The starting design was a 118-residue nanobody modelled against a DUF6968 domain-containing protein from Nocardia.

Target sequence: MTSIDLNDYGEFGDPIATRELISGETGGPVVVDIGAPRPHPAGWVCPYRITGIGSEPITRGVPGVDSMQALQDAVLIVGDVLASTGHPVTFHGGEPGLRRLSDR

Starting nanobody, numbered sequentially along the chain: QVQLVETGGGLVQAGGSLRLSCATSGFTVIPLYMGWYRQAPGKERELVASIAYNGLTLYADSVKGRFTISRDNAKNTISLEMNSLKPDDTAVYYCNIDDGTSNDNDNWGQGTQVTVSS

CDR3 hydrogen-bonded to the target's strands around Y48 and R60, CDR1 and CDR2 lay over target P63 and the helix bearing D73 and I77, and framework L47 touched target I4. All structures and effects described here came from computation, and none was measured. The starting design served as the first working design, and each variant was built on and compared with the working design of the time.

With I30→V/Y33→P/D98→N/S102→R, computed binding went down sharply, and the variant could not be placed reliably. The nanobody's Y33 had packed against target L6 and P63 and hydrogen-bonded to the G61 backbone, while its D98 had formed a salt bridge with target R60. Proline lacks the aromatic ring and asparagine the charge, but no single change could be blamed.

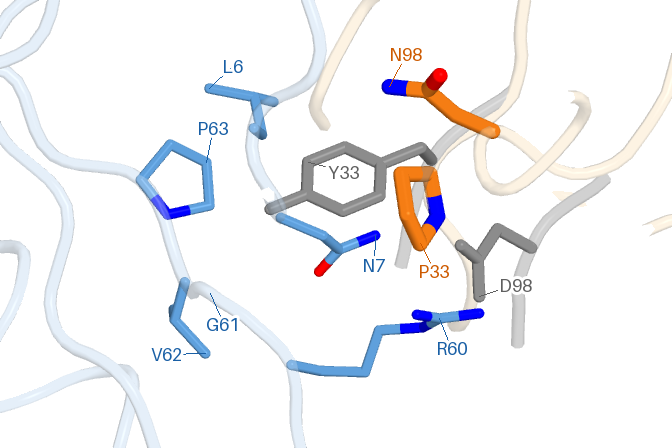
Y33→P/D98→N overlaid on the earlier pose near target L6, R60, G61 and P63, with old side chains gray, new ones orange and target residues blue. In every panel, a dashed line is a polar contact in that particular model; the text follows the consensus of the predictions, so the two can differ.

Y53→W/Y59→N/T101→I/N103→K was predicted to impair binding. In CDR2, Y53 had hydrogen-bonded to target D73 and rested against I77 and L101; in CDR3, N103 had bonded to the target backbone at P57, T59 and R60. Either replacement might have disturbed these polar contacts, though no dependable pose emerged to show it.

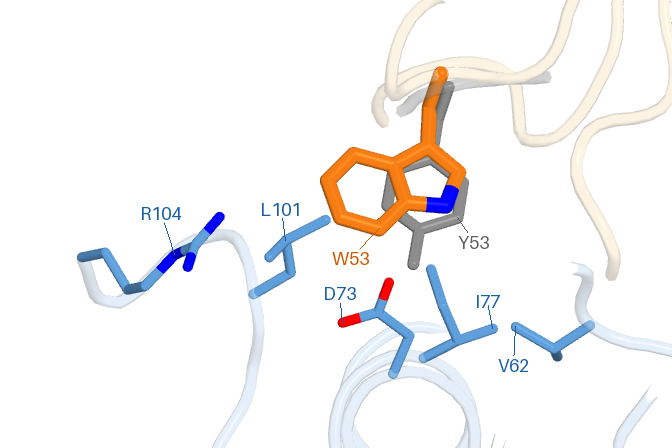
Y53→W overlaid on the earlier pose near target V62, D73, I77 and L101.

Y33→A/D99→L/G100→D/S102→R was expected to be a weaker binder and also had no well-defined pose. It removed the CDR1 ring from target L6 and P63 and put charges on CDR3 positions whose backbones had bonded to target Y48 and R60. Their separate effects were unresolved.

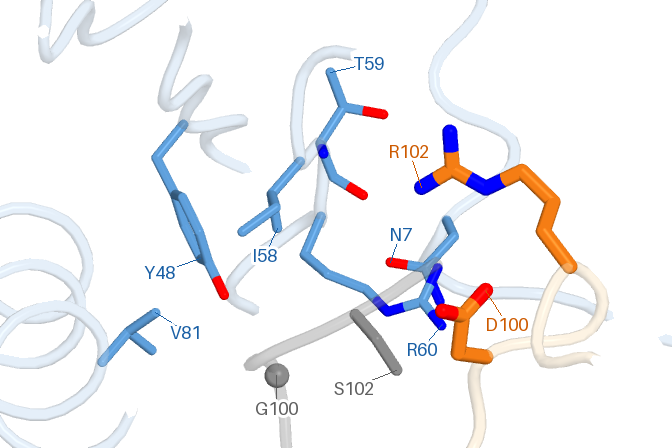
G100→D/S102→R overlaid on the earlier pose near target Y48, I58, R60 and V81.

Y33→W was predicted to stabilize the complex greatly and was carried forward. Tryptophan gave up the hydrogen bond to target G61 but kept L6 and P63 and also reached A42. The nanobody's L47 and S50 now met target L6, and its Y53 bonded to the P63 backbone, although V29 and L58 lost some packing. The broader ring probably filled this largely nonpolar patch better than tyrosine had.

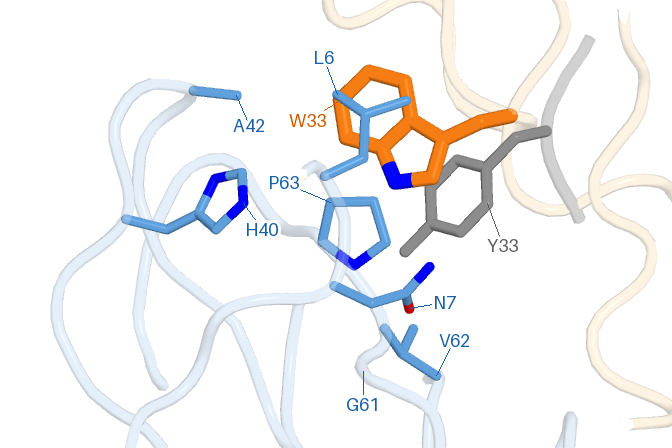
Y33→W among target L6, A42, G61 and P63.

L56→I left predicted binding essentially unchanged and was not kept. Both CDR2 side chains covered target P63, G64 and V65. Isoleucine added A42, while a hydrogen bond from the nanobody's N54 to target Q69 disappeared. The surface apparently accepted either hydrophobic shape.

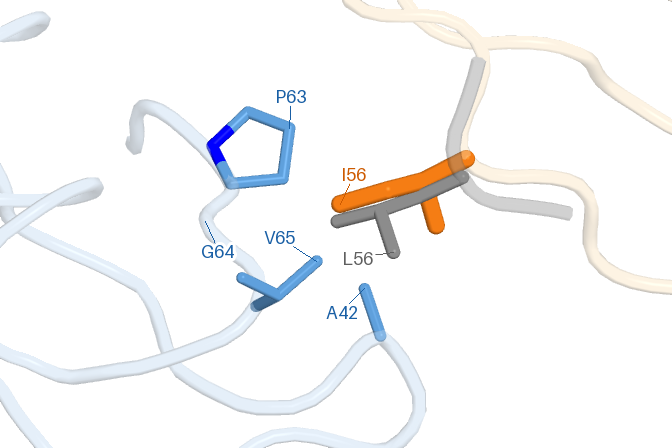
L56→I beside target A42, P63, G64 and V65.

I30→T made no appreciable difference to computed binding, so the working design stayed as it was. In CDR1, I30 had leaned on target L101, whereas threonine made no consistent contact, and the nanobody's D98 lost a hydrogen bond to target N7. Neither interaction seemed essential.

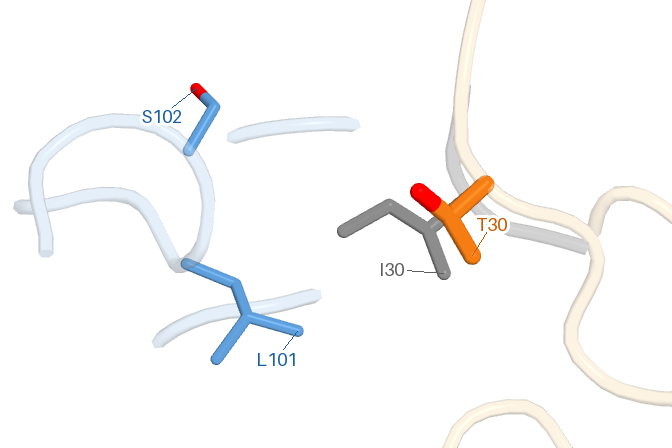
I30→T near target L101 and S102.

Predicted binding was weaker with N103→L. Leucine lay against target E56 and P57 but made none of asparagine's hydrogen bonds to the backbone of P57, T59 and R60. Exposed backbone groups favor polar partners, so hydrophobic contact was probably a poor exchange here.

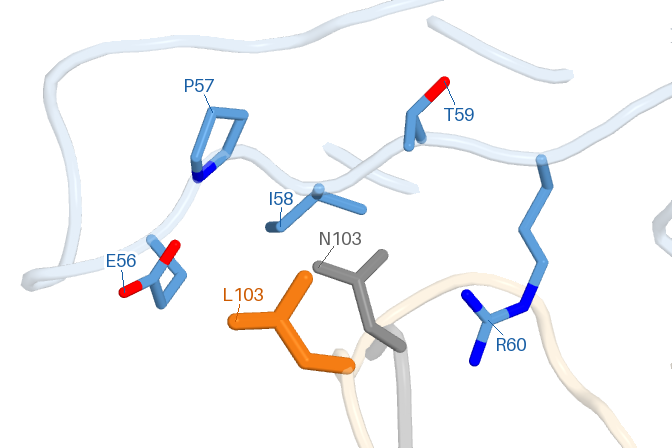
N103→L alongside target E56, P57, T59 and R60.

G100→F was predicted to destabilize the complex severely. This CDR3 position kept its backbone hydrogen bond to target Y48, and the new ring met I77, D80 and V81 on the helix. However, the nanobody's Y53 and N54 lost hydrogen bonds to target P63 and Q69, respectively. The bulky ring may have displaced CDR2 as it made room for itself.

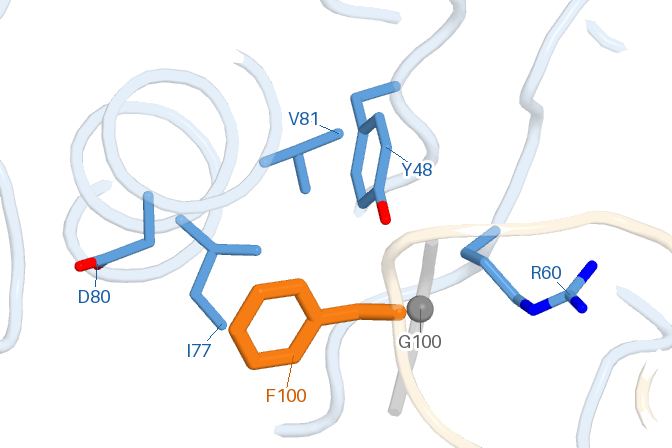
G100→F near target Y48, I77, D80 and V81.

Computed binding went up with G100→P, which joined Y33→W in the working design. Proline preserved the backbone bond to target Y48 and added packing on V81, although the nanobody's Y53 lost its contact with target I77. The compact ring plausibly supplied nonpolar surface without crowding the helix, and may also have stiffened CDR3.

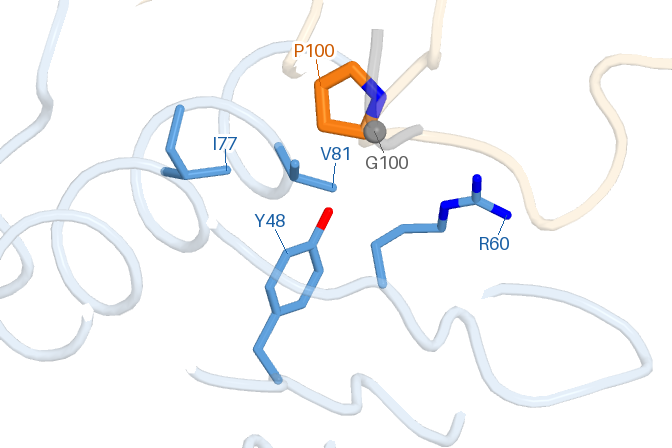
G100→P near target Y48, R60, I77 and V81.

N54→D/L56→I/L58→I/D98→T was expected to be a much weaker binder, and its placement was uncertain. The nanobody's N54 had hydrogen-bonded to target Q69 and the P63 backbone, and its D98 had paired with target R60. Aspartate cannot donate a side-chain hydrogen bond as asparagine does, and threonine cannot form a salt bridge. Both were plausible causes, since L56→I had been neutral earlier, but neither was isolated.

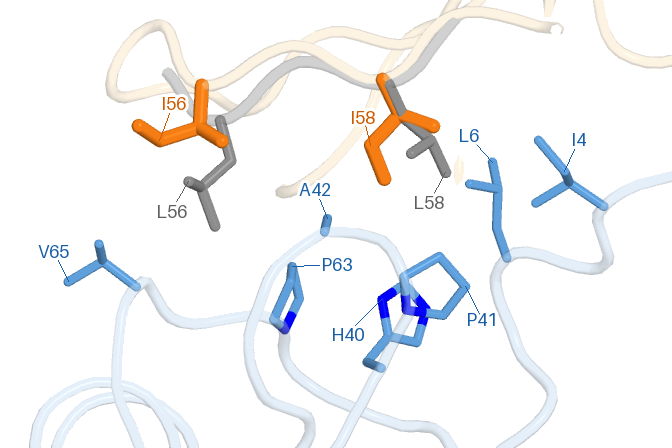
L56→I/L58→I overlaid on the earlier pose near target I4, P41, A42, P63 and V65.

Predicted binding was far weaker for L32→M/S50→Y/T57→V/T101→S, again without a trustworthy pose. The nanobody's L32 had packed against target R60 and I77, its S50 against L6, and its T101 against V81. Tyrosine may have been too large for the space beside target L6, although the other changes could also have contributed.

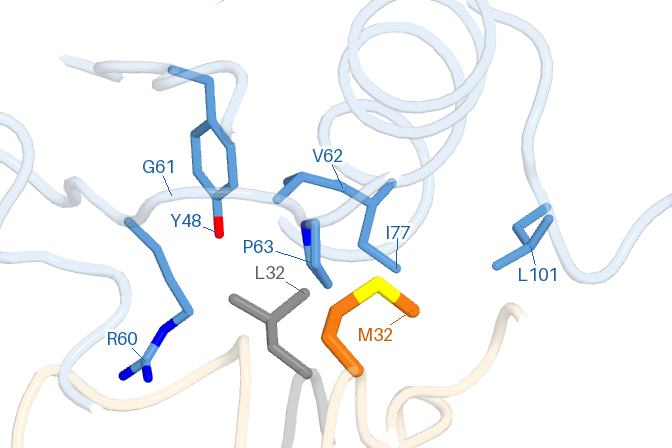
L32→M near target R60, V62, P63 and I77.

With D104→T, computed binding held about level, and the change was set aside. Both CDR3 residues only grazed target R60, while the neighboring nanobody residue N105 gained a hydrogen bond to it. The negative charge at this position appeared dispensable.

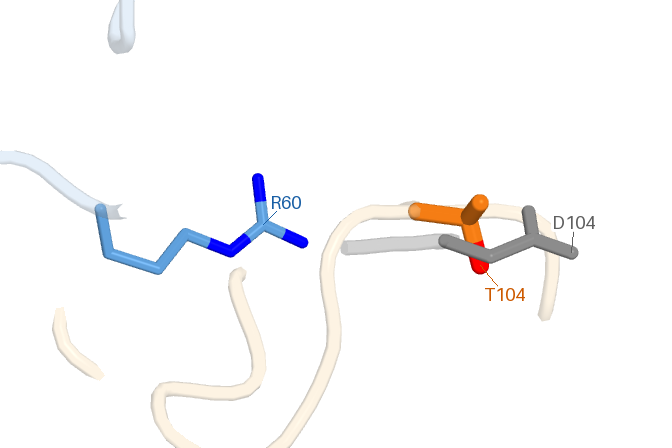
D104→T near target R60.

L58→I was predicted neither to improve nor to impair binding and was not adopted. Leucine in CDR2 had touched target P41 and A42; isoleucine touched I4, L6 and P41, and the nanobody's S50 no longer met target L6. One set of nonpolar contacts seemed to substitute for another.

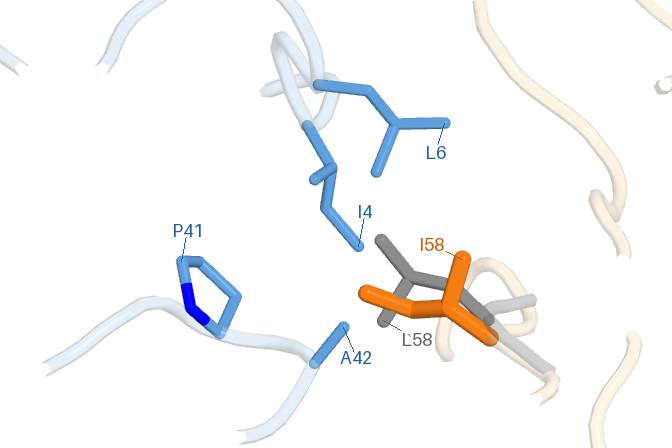
L58→I among target I4, L6, P41 and A42.

D99→L/S102→Q/N103→S/D104→T was expected to be a stronger binder and became the working design. Of these CDR3 residues, L99, Q102 and T104 had little contact with the target, like their predecessors. S103 kept hydrogen bonds to the target backbone at P57 and R60, though not T59. Elsewhere, the nanobody's Y53 and P100 gained packing on target I77, while S50 lost L6. The loop may have settled better against the helix, but the gain could not be assigned to any one change.

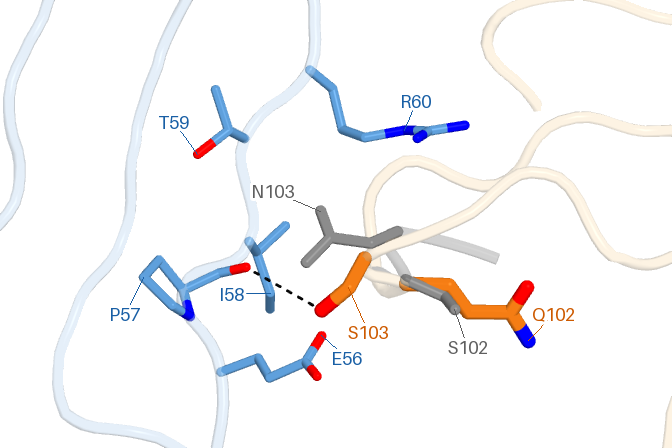
S102→Q/N103→S alongside target P57, I58, T59 and R60.

P100→I was predicted to destabilize the complex. Isoleucine retained proline's contacts with target Y48, I77 and V81 and extended to D80. CDR1 contacts shifted: V29 left target D80, L32 exchanged I77 for P63, and I30 met D80 and L101. As with phenylalanine, extra bulk may have disturbed a neighboring loop, and proline's backbone restraint was also gone.

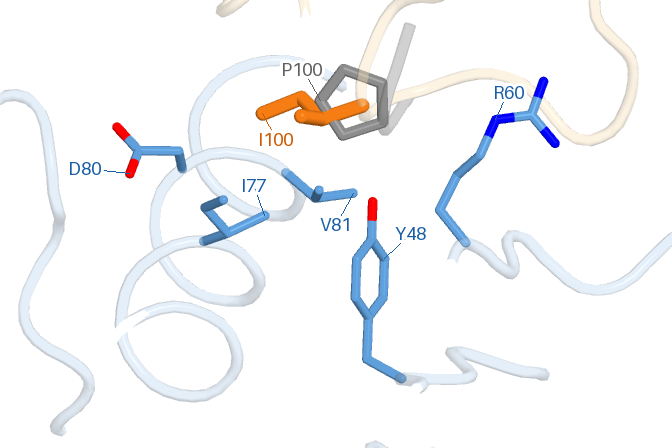
P100→I near target Y48, I77, D80 and V81.

Computed binding went down steeply with A52→S/L56→Q/Y59→R/N105→Q. The nanobody's L56 had covered target P63, G64 and V65, whereas glutamine reached only V65; the other changed positions had been peripheral. Its L47 and Y53 also lost packing on target L6 and I77, respectively, and N54 lost its bond to the P63 backbone. A polar residue at nanobody position 56 may have loosened CDR2, although that change was not tried alone.

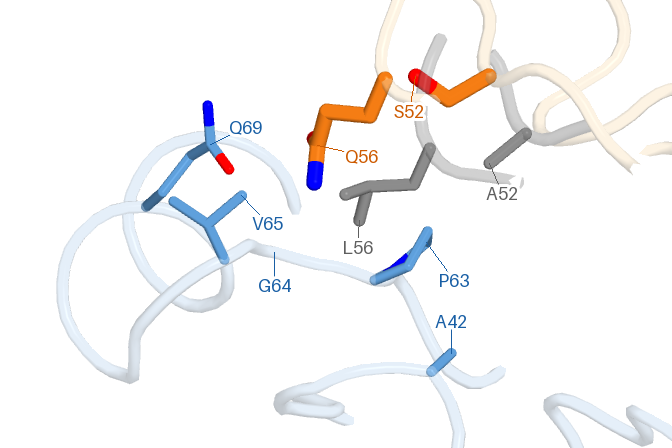
A52→S/L56→Q near target P63, G64, V65 and Q69.

P100→R was predicted to impair binding markedly. Arginine kept the contacts with target Y48, I77 and V81 and formed a salt bridge with D80. Yet the nanobody's V29 lost target D80, L32 lost I77, and N54 lost its hydrogen bond to Q69. The new charge pair apparently did not compensate for fitting a long, flexible side chain against the helix.

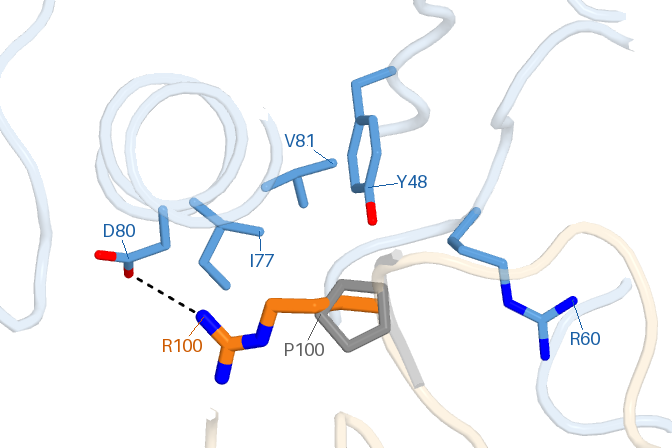
P100→R near target Y48, I77, D80 and V81.

The best design overall carried Y33→W/D99→L/G100→P/S102→Q/N103→S/D104→T. Its interface was modelled with confidence, and its predicted binding was much stronger than that of the starting design.

Final sequence: QVQLVETGGGLVQAGGSLRLSCATSGFTVIPLWMGWYRQAPGKERELVASIAYNGLTLYADSVKGRFTISRDNAKNTISLEMNSLKPDDTAVYYCNIDLPTQSTNDNWGQGTQVTVSS

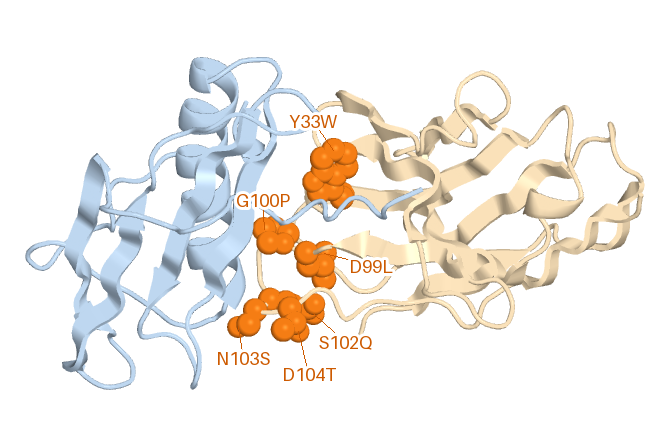
The whole final complex, with the target pale blue, the nanobody pale orange and side chains that differ from the start as orange spheres.

For this target, the predictions most clearly favored a broad aromatic residue, tryptophan, at nanobody position 33, over target L6, A42 and P63, and a compact proline at position 100, by target Y48, I77 and V81. Nanobody position 103 appeared to need a small polar side chain, asparagine or serine, for the target backbone around P57, while positions 56 and 58 accepted leucine or isoleucine. The best design also retained Y53 against target D73 and I77, N54 at the P63 backbone, and D98 opposite R60, although these were changed only in combinations. The predictions argued against leucine at nanobody position 103 and against phenylalanine, isoleucine or arginine at position 100, where added contact with target D80 came with losses in neighboring loops.